# Fitting a nanobody to a leucine-rich repeat protein

The site on this Brachyspira leucine-rich repeat protein is built mostly from loops, where aromatic rings lie among acidic and basic side chains. The chemical problem is to cover the oily surfaces without leaving nearby charges stripped of water and unpaired.

Target sequence: MKLPNNLETIPDSMLESCGSINTITIPASVKKIENSVFFYCKNFENIRFLNGNLQSMTVGKDIFAGCPLKNVYIPKNSSASDEEWRNTLGIKSTVKIIRE

Starting nanobody: QVQLQESGGGLVQAGGSLRLSCAASGRTISTFNMGWFRQAPGKEREFVATVLKDGGFIVYADFVKGRFTLSRDNAKNMVYLQMNSLKPEDTAVYYCGATDRRRRYGRPEYYEYWGQGTQVTVSS

Numbering runs sequentially along each chain, without an antibody scheme. All structures and binding outcomes here are computed estimates, and none has been measured. Each design is built on and compared with the reference, the best binder so far. Initially that is the starting nanobody, which has no reliably modelled position on the target.

## The binder's CDR2 and CDR3 loops

Is binding stronger or weaker with Y105T/G106W in CDR3?

Prediction: Weaker. The replacements remove one ring and put a larger one next door, in place of a flexible glycine. Neither binder docks convincingly, so contacts cannot explain the decline.

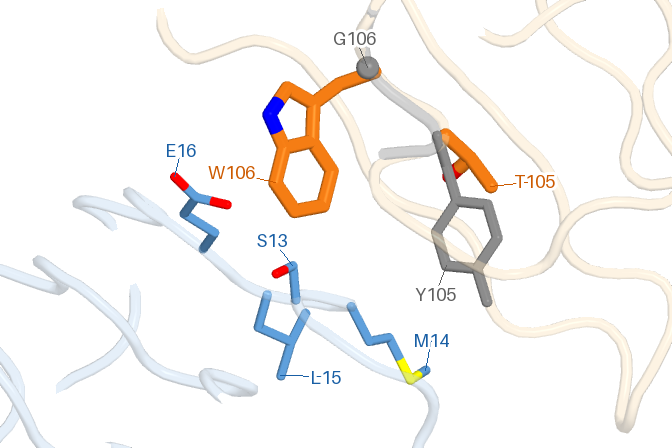
Y105T/G106W near target S13, M14, L15 and E16, with the old binder laid onto the new pose; old side chains are gray, new ones orange and target residues blue. These views use one predicted model apiece and draw its polar contacts as dashes; a bond that most other predictions lack is treated as absent in the text.

Is the binder improved by F57Y/R107K?

Prediction: It appears not; binding worsens. CDR2 gains a hydroxyl and CDR3 keeps its positive charge. Both changes are conservative, but the placement remains too uncertain to suggest a cause.

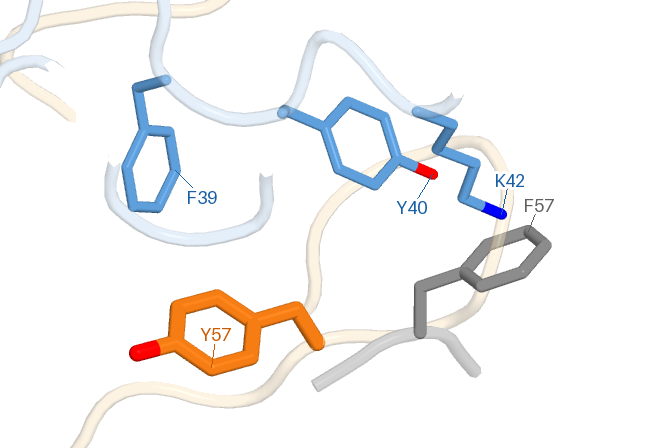
F57Y beside target F39, Y40 and K42.

Does V59L/Y105D count as a gain, a loss or neutral?

Prediction: A loss. An oily CDR2 side chain lengthens and a CDR3 ring becomes an acid. Again there are no dependable contacts to compare.

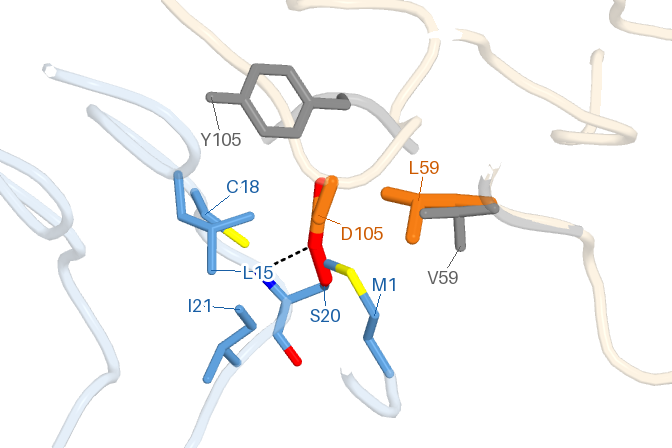
V59L/Y105D near target M1, L15, C18, S20 and I21, with the old binder laid onto the new pose.

Does L52I/G106S hold the target as well as before?

Prediction: No, less well. The branch in a CDR2 side chain moves, and the CDR3 glycine gains a small polar group. With no settled binding mode, neither can be blamed, and the starting nanobody remains the reference.

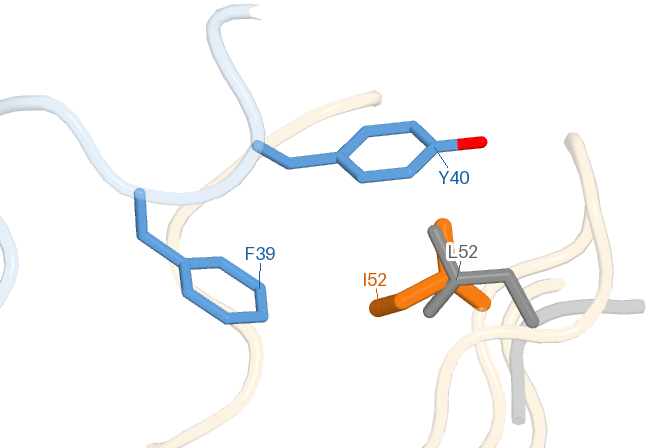
L52I beside target F39 and Y40.

Does F57V/R101K make binding stronger or weaker?

Prediction: Stronger, and this becomes the reference. A credible complex appears, with V57 in CDR2 resting against target Y40, a natural partner for a nonpolar side chain. K101 in CDR3 makes no lasting contact, though it could influence the loop's shape. The credit cannot be divided between them.

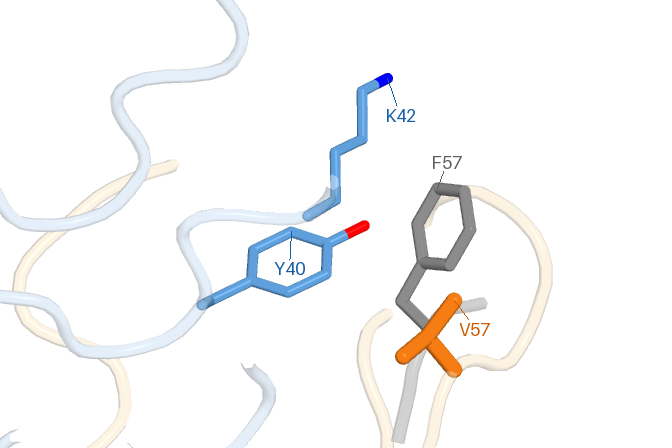
F57V beside target Y40 and K42.

Does G55D in CDR2 improve the binder?

Prediction: It appears so. The glycine has no consistent partner, whereas D55 hydrogen-bonds to target Y40 and forms a salt bridge with target K42. One carboxylate satisfying both a hydroxyl and a positive charge probably explains the gain. G55D is carried forward.

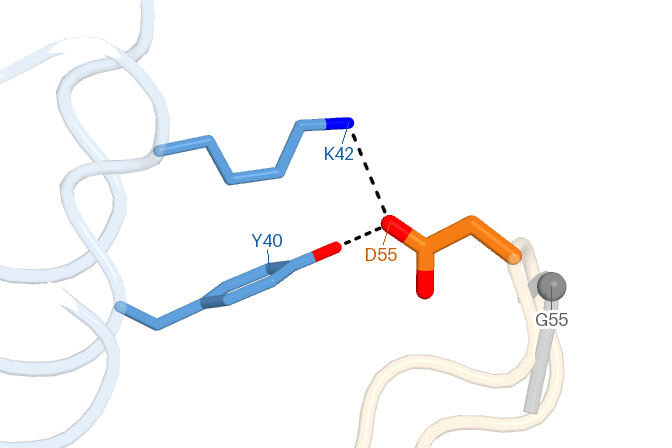
G55D beside target Y40 and K42.

## CDR3 and the surface around target E16 and F39

Is Y105K/R107V a gain, a loss or neutral?

Prediction: A large loss. In the reference, Y105 lies against target F39 and Y40 while its backbone hydrogen-bonds to target E16. K105 keeps that bond and adds a salt bridge to E16 and a hydrogen bond to target S17, but gives up the ring packing. V107 only grazes target D12 and S13, losing the arginine's salt bridge to D12.

Elsewhere, binder T50 meets target F39, R103 bonds to the backbone of target S13, and R104 pairs with target D12. However, D55 loses target K42, and binder D62 loses its bond to the backbone of target D62. The new contacts seem a poor exchange for the old, though neither replacement is isolated.

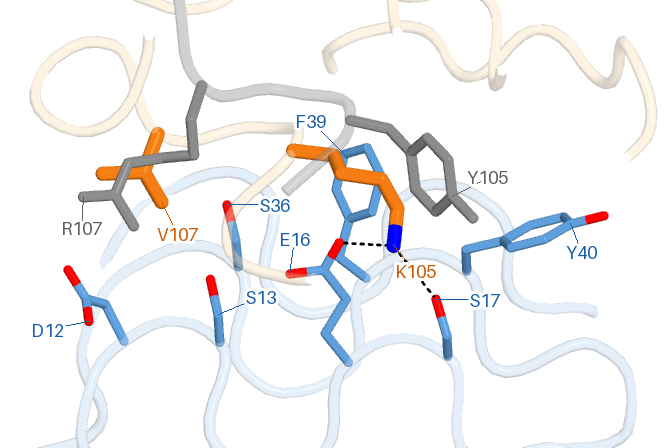
Y105K/R107V among target D12, S13, E16, S17, S36, F39 and Y40.

Does V59I/G106A hold on as well as the reference?

Prediction: No, far less well. V59 in CDR2 normally nestles against target F39, A65 and G66, while G106 just brushes F39. Each position gains only one carbon, yet the model can no longer place the binder reliably. Crowding at either spot is plausible.

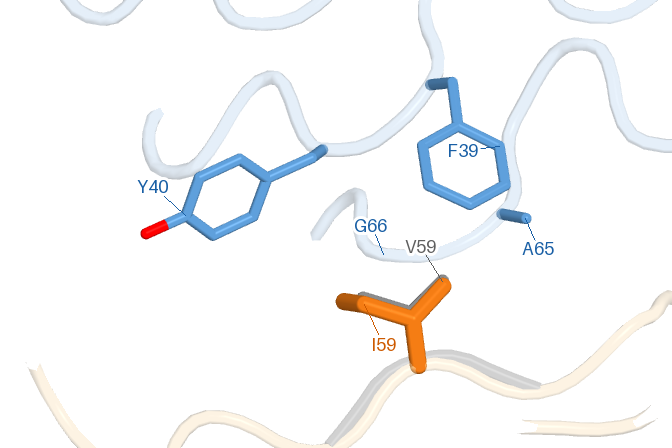
V59I near target F39, Y40, A65 and G66, with the variant laid onto the earlier design's pose.

Is binding stronger or weaker with R104Y/G106L?

Prediction: Much weaker. R104 in the reference touches target S13 and holds target E16 through a salt bridge and a backbone hydrogen bond. Tyrosine cannot supply the charge, and leucine adds bulk near target F39. Either could explain why no convincing complex remains.

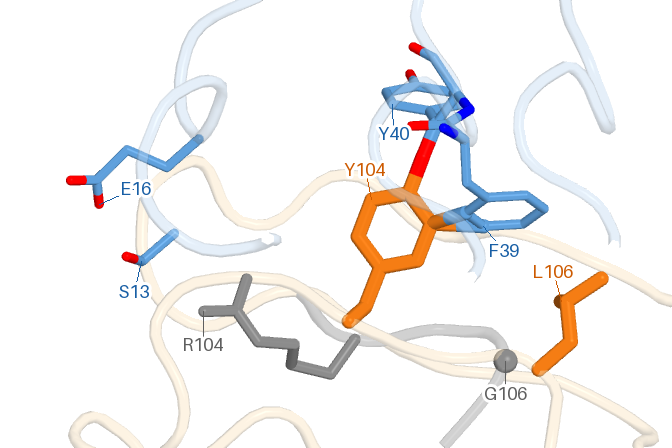
R104Y/G106L near target S13, E16, F39 and Y40.

Is the binder improved by Y105W/R107G?

Prediction: It appears not; binding worsens sharply. Tryptophan brings a larger ring to the spot against target F39 and Y40, and glycine removes the charge paired with target D12. The docking becomes uncertain, leaving the two effects inseparable.

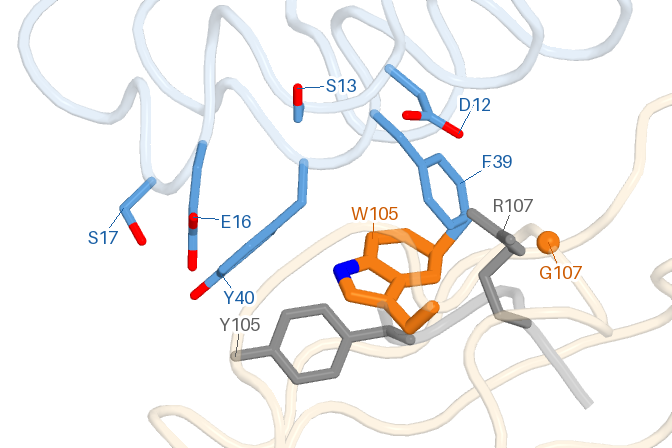
Y105W/R107G among target D12, S13, E16, S17, F39 and Y40.

Is R104P a gain, a loss or neutral?

Prediction: A loss. Proline still touches target S13, but both links to target E16 disappear. It has neither a positive charge nor a backbone NH, which likely makes it a poor neighbour for this acid. Binder R103 now bonds to the E16 backbone and binder D62 presses against target D62, apparently without compensating.

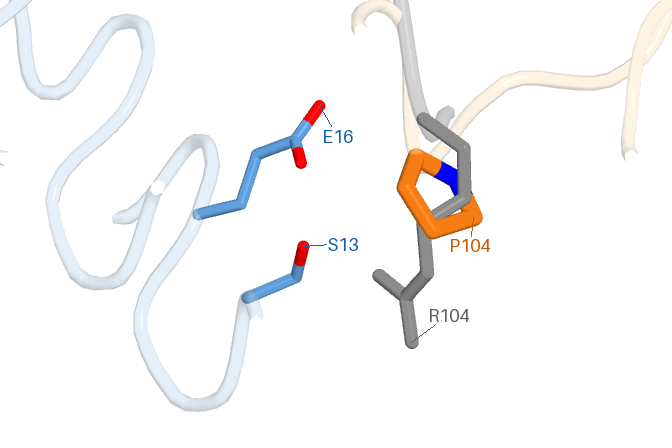
R104P beside target S13 and E16.

Does Y105W/G106S keep its hold on the target?

Prediction: No, it holds far less well. Both side chains grow beside target F39, and the defined arrangement in which Y105 meets target E16, F39 and Y40 is lost. Tight space is a possible reason, at either position.

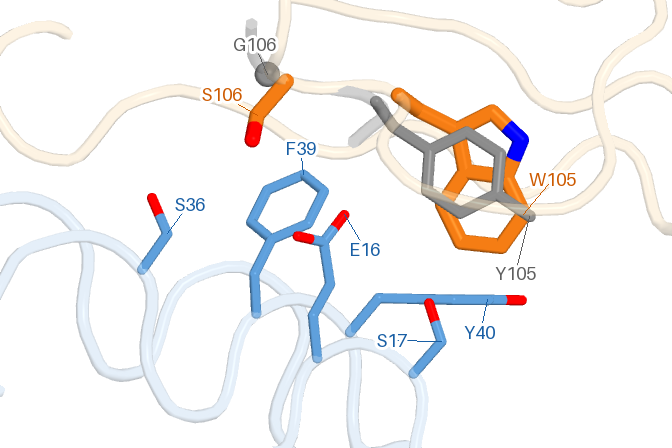
Y105W/G106S near target E16, S17, S36, F39 and Y40.

Is binding stronger or weaker with G106Y alone?

Prediction: Much weaker, with no trustworthy placement. Although G106 makes only glancing contact with target F39, changing it is enough to undo the modelled complex. The loop may need glycine's backbone freedom, or may lack room for a side chain. Either would fit the losses in every design that alters this position. The G55D design remains the reference.

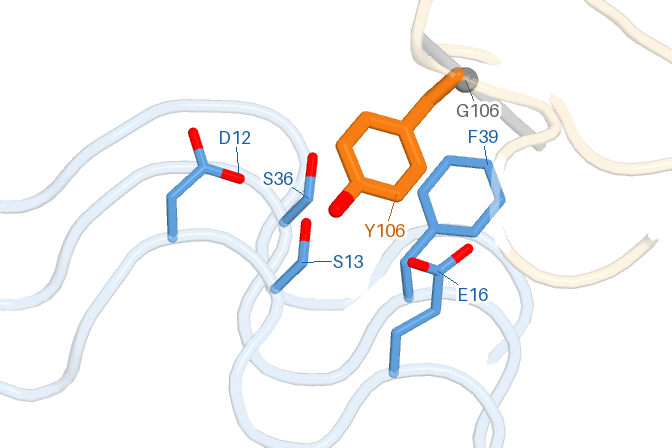
G106Y near target D12, S13, E16, S36 and F39, with the variant laid onto the earlier design's pose.

## The binder's side chains around target Y40

Does L52I by itself improve the binder?

Prediction: It appears so, and it joins the reference. Leucine and isoleucine both sit against target Y40, and the only added contact is between binder D62 and target D62, so the cause is unclear. The earlier loss with L52I came alongside G106S and in a different background, showing how a pair can hide a useful replacement.

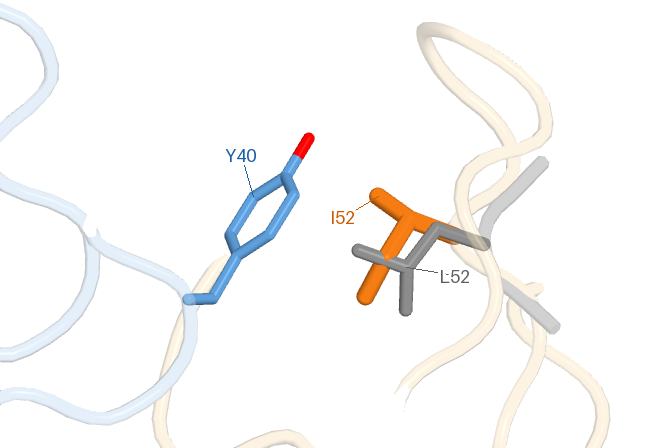
L52I beside target Y40.

Is Y105F a gain, a loss or neutral?

Prediction: About neutral, so Y105 stays. Phenylalanine preserves the packing on target F39 and Y40 and the backbone bond to target E16, while R104 adds a hydrogen bond to the backbone of target S13. This suggests that the ring matters and its hydroxyl contributes little.

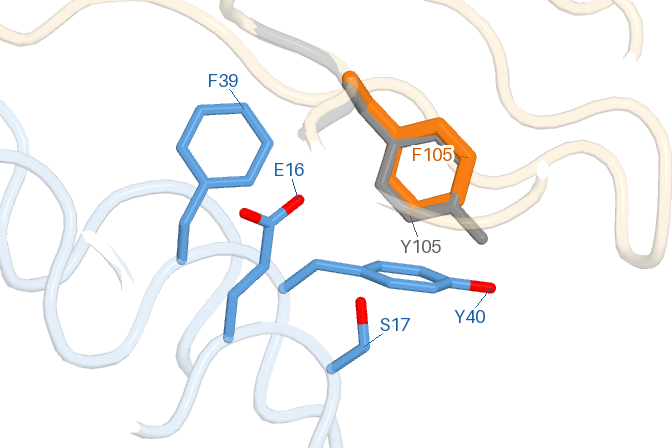
Y105F among target E16, S17, F39 and Y40.

Does V57F/R107S hold the target as well as before?

Prediction: Yes, and even better, so both are kept. Valine reaches only target Y40, whereas the restored phenylalanine also covers target K42 and G66. S107 gives up the salt bridge to target D12 and finds no regular partner, while Y105 gains packing against target E16. The broader coverage may help, but neither replacement is tested alone. Evidently, the modelled complex needs neither V57 nor R107.

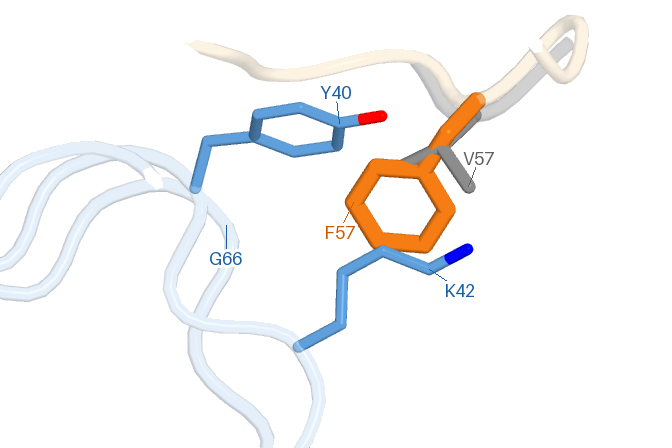
V57F beside target Y40, K42 and G66.

## The whole interface

This design is the best overall. It carries L52I/G55D/R101K/R107S, has a confidently modelled interface, and is predicted to bind far better than the starting nanobody.

Final nanobody: QVQLQESGGGLVQAGGSLRLSCAASGRTISTFNMGWFRQAPGKEREFVATVIKDDGFIVYADFVKGRFTLSRDNAKNMVYLQMNSLKPEDTAVYYCGATDKRRRYGSPEYYEYWGQGTQVTVSS

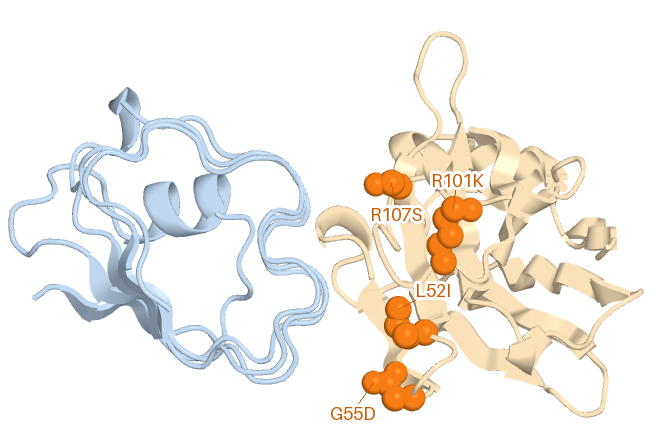
The final complex, with the target pale blue, the binder pale orange and side chains that differ from the start shown as orange spheres.

What does this target want from a binder?

The predictions favor nonpolar cover for target F39 and Y40. Binder I52 and F57 meet Y40, framework F47 meets F39, and V59 and Y105 touch both. Position 105 appears to need a six-membered aromatic ring, with or without a hydroxyl.

Around that core, they favor matched charges: an acid at binder position 55 for target Y40 and K42, and arginine at 104, which in the final model pairs with target D12. The backbones of binder residues 104 and 105 hydrogen-bond to target E16. In the framework, E46 pairs with target K61, and binder D62 hydrogen-bonds with target D62 through backbone groups despite their like charges; neither framework position is varied here.

The predictions argue against replacing G106 or putting proline at 104. Larger side chains at 59, and tryptophan or non-aromatic residues at 105, also fare poorly, though only in paired replacements. Above all, they favor preserving the ring packing and the CDR3 glycine over simply adding polar contacts.